Side-chain edits to a nanobody against a bacterial DUF4242 protein

The surface covered by this nanobody consisted of one face of a helix and a neighbouring patch of strand on its target, a bacterial DUF4242 domain-containing protein. All structures and binding outcomes described here were predicted by computation, and none was measured in an assay.

Target sequence: MNLYAILRRDGFADGPTLEAAAARSTEVGNSMPDDVRWIRSYVLGEGSGALGTVCIYEASSEEAIRRHAEAADLPVSEIIPIQDTVVVRPDPA

Starting nanobody sequence: QLQLVESGGGLVQAGGSMRLSCAASRNIGSIMDGWHRQAPGKQRELVAKIFVRTADVADSVKGRFTISRDNTKNTVYLQMNSLKVEDTAVYYCAALDGSSGKWYWGQGTQVTVSS

Residues are numbered sequentially along each chain, without an antibody numbering scheme. In the starting model, all three binding loops of the nanobody reached the target. In CDR1, Ile31 lay against target Trp38, and Met32 against target Glu19 and Ala23. In CDR2, Lys49 formed a salt bridge with target Glu19, Phe51 covered target Leu18, Glu19 and Ala22, and Thr54 met target Pro16. In CDR3, Leu96 rested on target Thr26. Each mutant carried one edit to the nanobody and was compared with the baseline, the best design up to that point.

Changing Ile31 to Leu in CDR1 was predicted to strengthen binding. Isoleucine had packed against target Trp38, and leucine kept that contact while also reaching Ala22 on the helix. The two side chains have the same size, but leucine branches farther from the backbone, which probably helped it span these nonpolar neighbours. This mutant became the baseline.

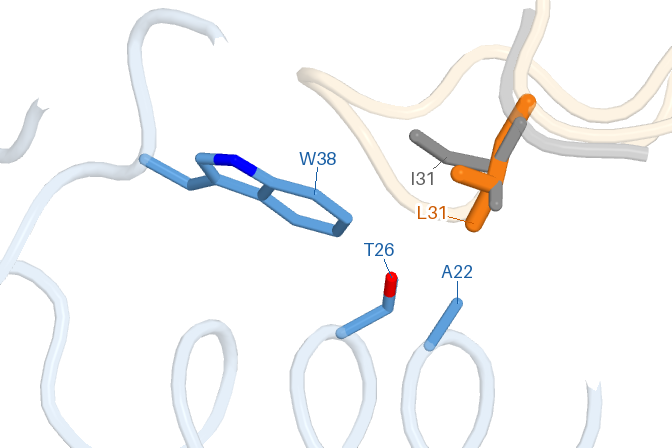
Ile31 to Leu beside target Ala22, Thr26 and Trp38, with the old side chain in gray, the new one in orange and target residues in blue. Each close-up shows one of several predicted models, with close polar atoms joined by dashes; the text follows the consensus of the predictions, so the two can differ.

The edit of Thr54 to Arg in CDR2 was disfavored by the calculation. In the baseline, threonine sat against target Gly15 and Pro16. An arginine might seem a natural partner for the acidic residues nearby, but the mutant could not be positioned reliably, so its contacts offered no explanation. Threonine stayed.

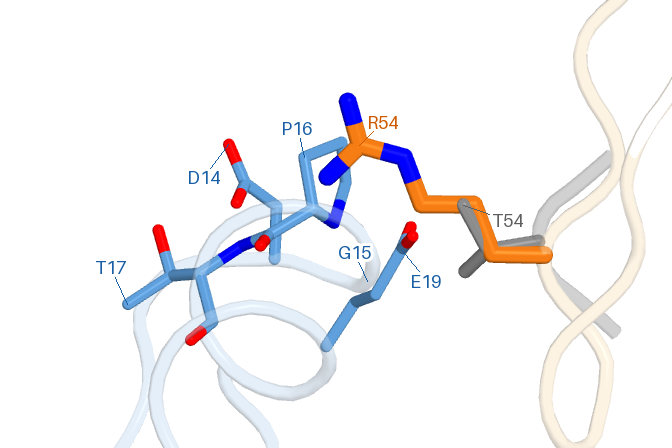
Thr54 to Arg, laid onto the earlier design's pose, near target Asp14, Gly15, Pro16, Thr17 and Glu19.

Predicted binding was weaker when Met32 was changed to Gln in CDR1. Methionine had leaned on target Glu19, while the glutamine mutant gave no trustworthy arrangement to inspect. Glutamine has a similar length but ends in a polar amide, so the nonpolar character of methionine may have mattered. The edit was dropped.

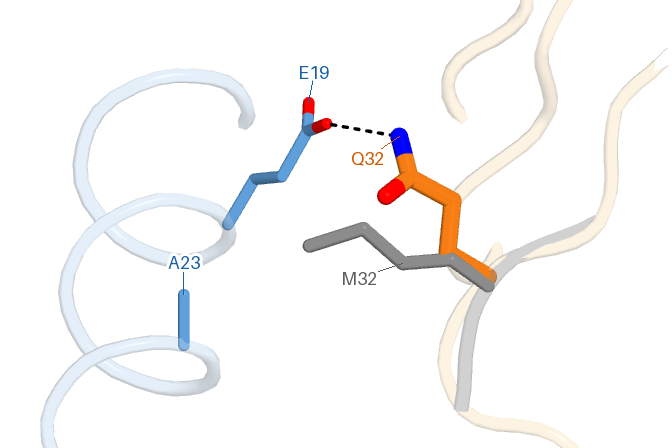
Met32 to Gln, shown with target Glu19 and Ala23.

The Leu31 to Ser mutant came out far behind in the prediction. Leucine had bridged target Ala22 and Trp38, and the placement of the serine mutant was uncertain. A short, polar side chain would plausibly leave that hydrophobic patch uncovered. Leucine was retained.

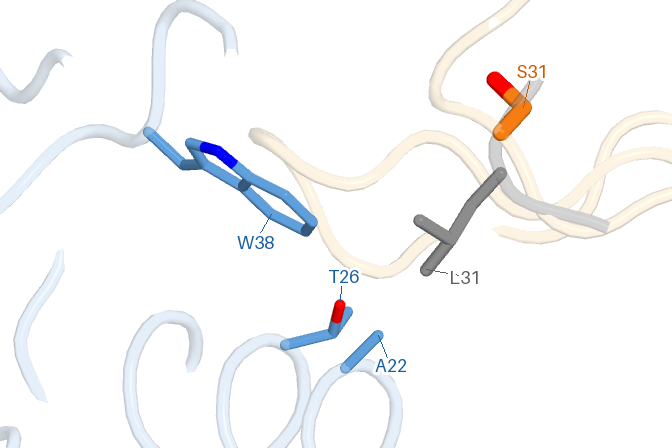
Leu31 to Ser, shown with target Ala22, Thr26 and Trp38.

The calculation favored the edit of Thr54 to Tyr. Where threonine had met target Gly15 and Pro16, tyrosine kept Gly15 and exchanged Pro16 for Leu51 on a target strand. Nanobody Met32 also gained a contact with target Ala22. Glycine leaves the helix backbone exposed, and a flat ring probably suited that surface while extending far enough to meet the leucine. The baseline now carried Leu31 and Tyr54.

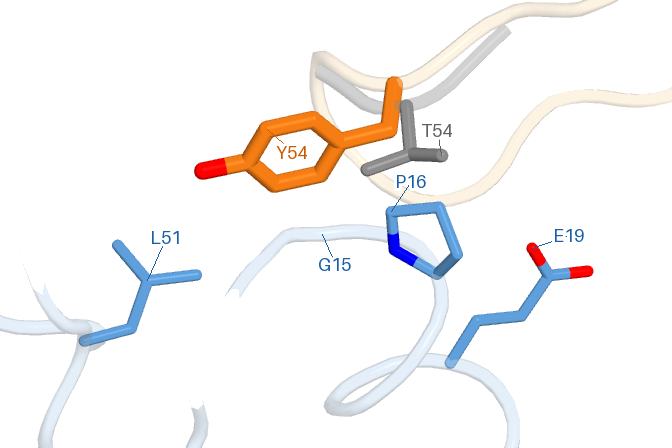
Thr54 to Tyr, shown with target Gly15, Pro16, Glu19 and Leu51.

Changing Leu31 to Phe was predicted to weaken binding. Both side chains lay against target Ala22 and Trp38, so the contact partners alone did not account for the difference. The larger, rigid ring may have fitted the space less comfortably than leucine, which remained in place.

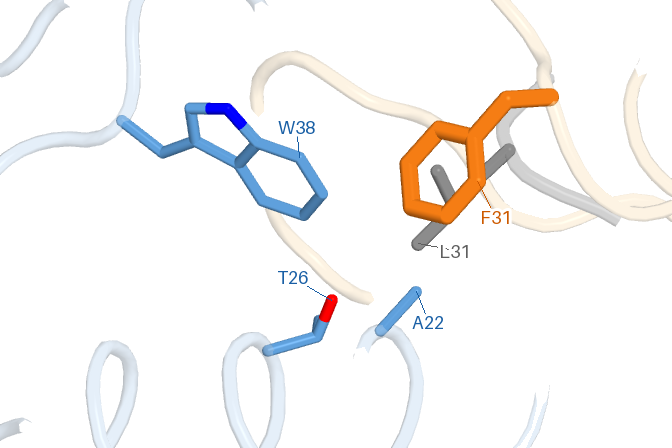
Leu31 to Phe beside target Ala22, Thr26 and Trp38.

The Tyr54 to Asn mutant came out behind in the prediction. Asparagine touched target Gly15 and Pro16 and made a hydrogen bond to Glu19, but it no longer reached Leu51, and nanobody Met32 lost its contact with target Ala22. A surface hydrogen bond has to compete with water, and this one apparently did not repay the lost packing. Tyrosine was kept.

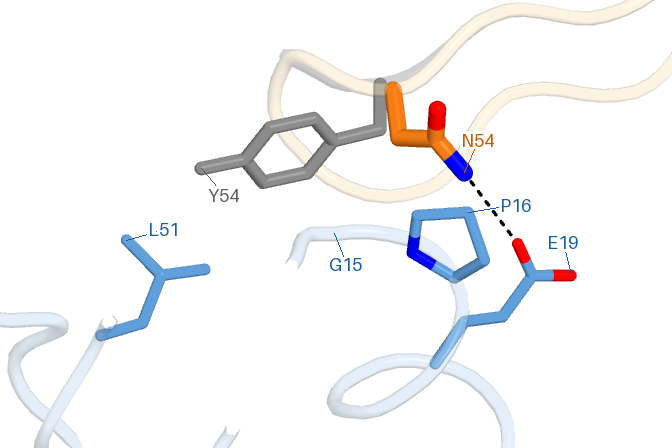
Tyr54 to Asn beside target Gly15, Pro16, Glu19 and Leu51.

Predicted binding was much weaker after the edit of Leu31 to His. The contacts of leucine with target Ala22 and Trp38 disappeared, and histidine found no lasting partner on the target. Together with the serine result, this suggested that polarity was more costly here than the extra bulk of phenylalanine. The baseline was unchanged.

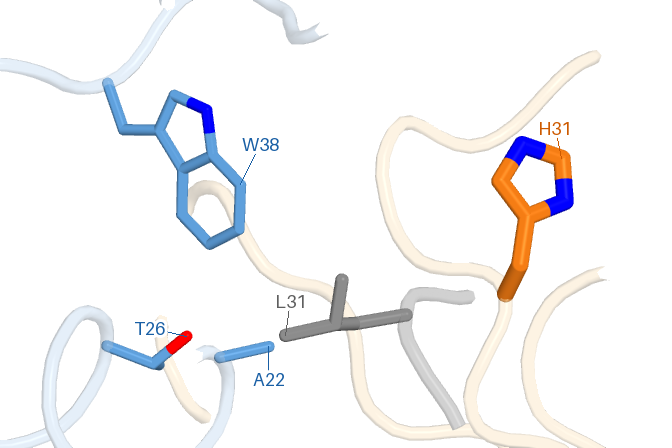
Leu31 to His near target Ala22, Thr26 and Trp38.

In CDR3, the edit of Gly98 to Ser was disfavored by the calculation. Glycine had only grazed target Thr26, and serine did no more than brush Thr26 and Asn30. Elsewhere, nanobody Met32 lost its contact with target Ala22. The small hydroxyl side chain seemed to add too little to offset that loss, and it was not adopted.

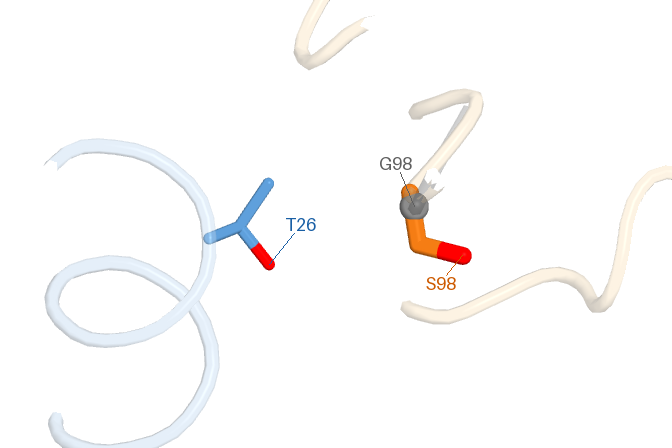
Gly98 to Ser, shown with target Thr26.

Changing Ser99 to Gln in CDR3 left predicted binding about the same. Neither residue held a persistent contact with the target, so the longer side chain presumably had little to gain or disturb. Serine stayed in the baseline.

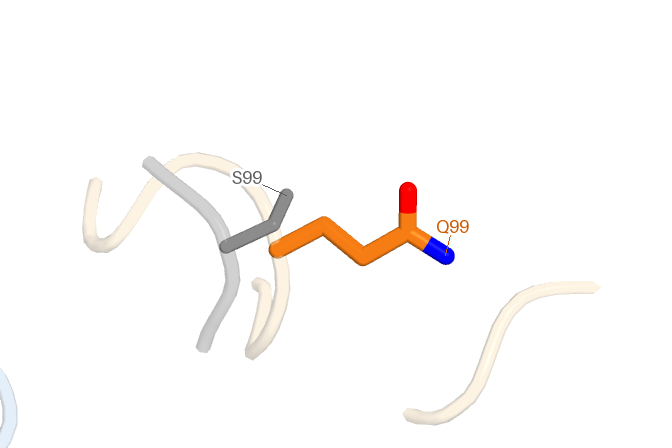
Ser99 to Gln, with no target residue close enough to be drawn.

The edit of Gly101 to His, also in CDR3, was predicted to weaken binding greatly. Glycine had skimmed target Thr26 and Asn30, whereas histidine packed against both, so the added contact did not explain the result. The loop may have needed glycine's small size, or a backbone shape that other residues adopt poorly. The edit was set aside.

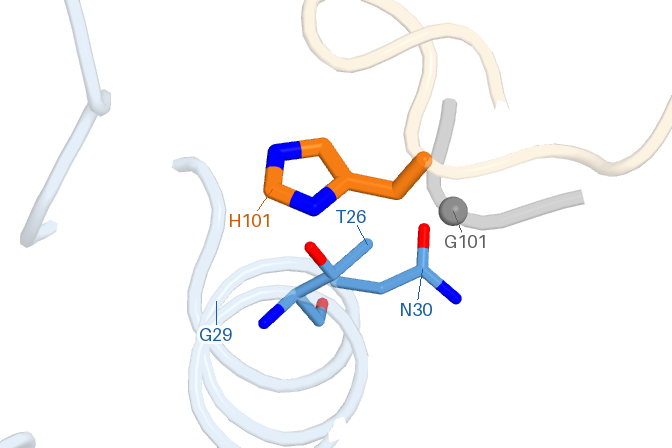
Gly101 to His beside target Thr26, Gly29 and Asn30.

Predicted binding was weaker when Lys49 was changed to Ser in CDR2. Lysine had both lain against target Glu19 and formed a salt bridge with it, while serine offered only a hydrogen bond. Nanobody Tyr54 gained contacts with target Leu18 and Val43, but these apparently could not make up for losing a long, positive side chain opposite the negative glutamate. Lysine was retained.

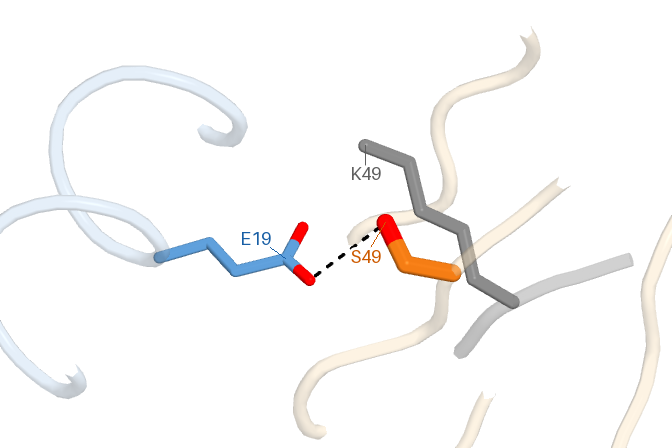
Lys49 to Ser, shown with target Glu19.

The Tyr54 to Phe mutant came out roughly level with the baseline in the prediction. Phenylalanine covered target Gly15 and Leu51, just as tyrosine had. Because the two differ only by a hydroxyl group, the comparison pointed to the aromatic ring as the useful part. Tyrosine was carried forward.

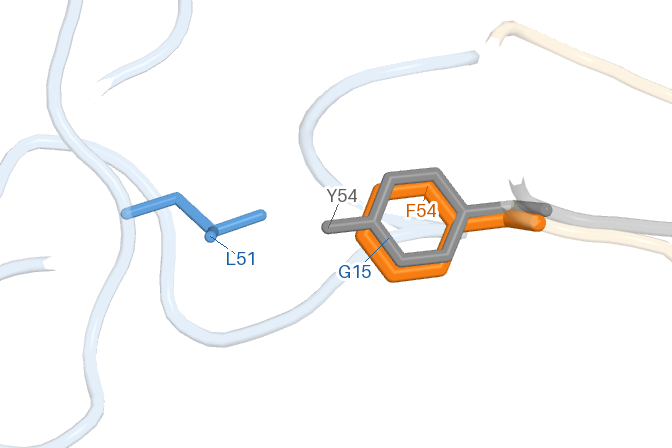
Tyr54 to Phe beside target Gly15 and Leu51.

The calculation strongly disfavored the edit of Gly101 to Ile. Isoleucine pressed against target Thr26 and Asn30, which glycine had scarcely reached, and again closer contact brought no benefit. A purely nonpolar side chain had also fared badly, suggesting that the difficulty lay in bulk or backbone geometry more than in the polarity of histidine. Glycine stayed.

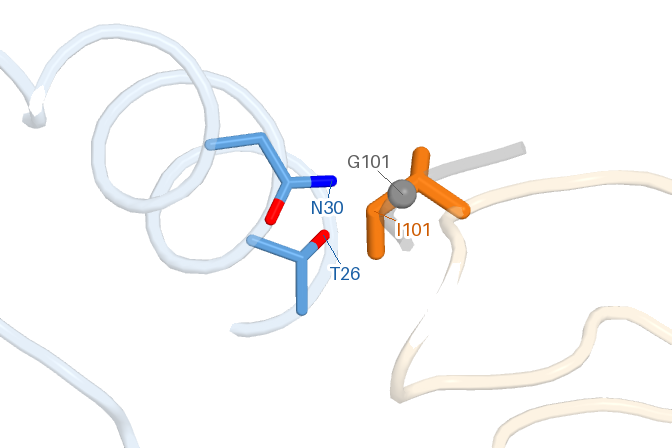
Gly101 to Ile near target Thr26 and Asn30.

Changing Gly101 to Leu made predicted binding far weaker. No dependable model of this mutant emerged to compare with glycine's light touch on target Thr26 and Asn30. Leucine lacks isoleucine's branch next to the backbone, so that branch was unlikely to be the whole problem. The baseline again kept glycine.

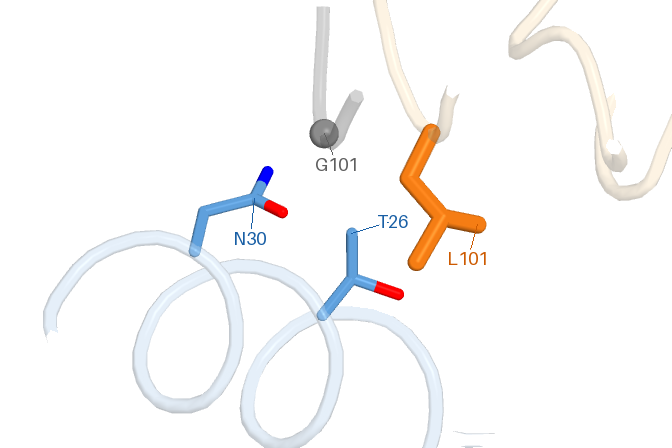
Gly101 to Leu, shown with target Thr26 and Asn30.

The edit of Ser100 to Asn in CDR3 made little difference to predicted binding. Both versions formed a backbone hydrogen bond to target Asn30. A bond made through the main chain can survive a change of side chain, which probably explained the tolerance. Serine was left in place.

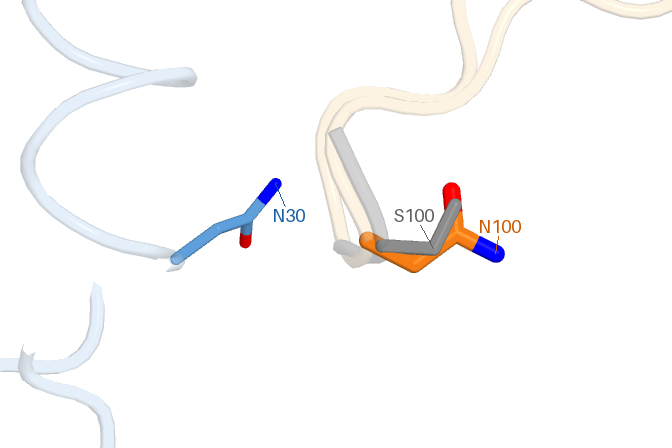
Ser100 to Asn beside target Asn30.

The Gly98 to Met mutant came out ahead in the prediction. Glycine had made only glancing contact with target Thr26, whereas methionine packed against Thr26 and Trp38 and formed a backbone hydrogen bond to Asn30. Nanobody Leu31 lost its own contact with Trp38, suggesting that methionine took over that part of the surface. Its long, flexible, nonpolar side chain could plausibly reach a patch that serine at the same position could not. This edit was kept.

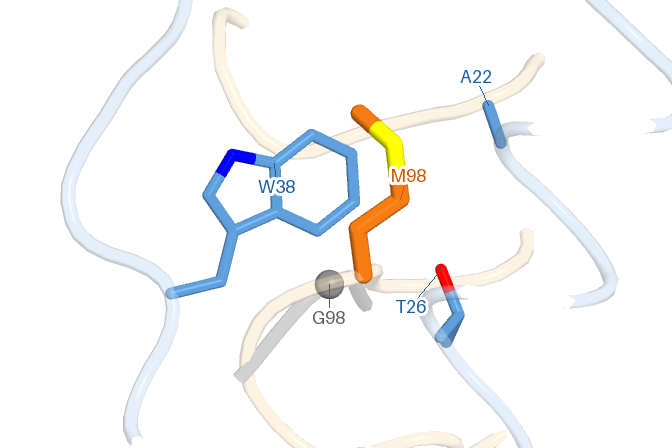
Gly98 to Met, shown with target Ala22, Thr26 and Trp38.

The best design overall combined Ile31 to Leu, Thr54 to Tyr and Gly98 to Met. Its predicted binding was far stronger than that of the starting nanobody, and its interface was modelled with confidence.

Final nanobody sequence: QLQLVESGGGLVQAGGSMRLSCAASRNIGSLMDGWHRQAPGKQRELVAKIFVRYADVADSVKGRFTISRDNTKNTVYLQMNSLKVEDTAVYYCAALDMSSGKWYWGQGTQVTVSS

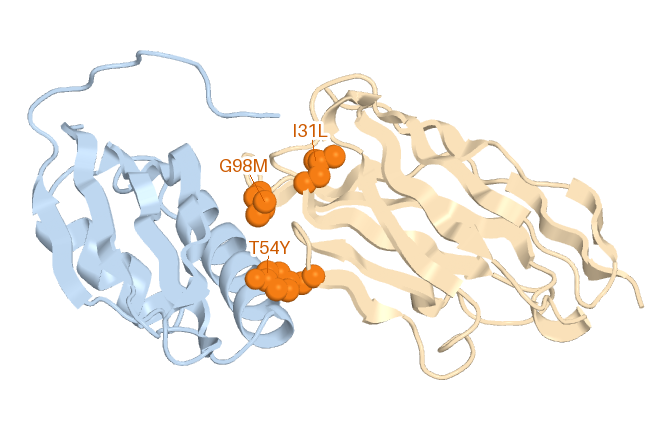
The whole final complex, with the target in pale blue, the nanobody in pale orange and the side chains that differ from the start as orange spheres.

Against this target, the predictions favored a largely nonpolar covering of the helix and adjacent strands, together with a charge pair. At the centre, nanobody Met32 lay on target Glu19, Ala22 and Ala23, and Lys49 supplied the positive partner for Glu19. Nanobody Phe51 covered target Leu18, Glu19 and Ala22, although no edit tested its contribution. On one side, position 54 did best with an aromatic ring, either tyrosine or phenylalanine, spanning target Gly15 and Leu51. On the other, position 98 did best with methionine reaching target Thr26 and Trp38. Leucine was the preferred residue among those tried at position 31, though all those comparisons were made before Met98 was present.

The predictions argued against polar replacements at nanobody positions 31 and 32, phenylalanine at 31, serine at 49 or 98, and arginine or asparagine at 54. The polar swaps tried at 99 and 100 made little difference. At position 101 they strongly favored keeping glycine over the bulky residues tried, even when those residues made more contact with the target.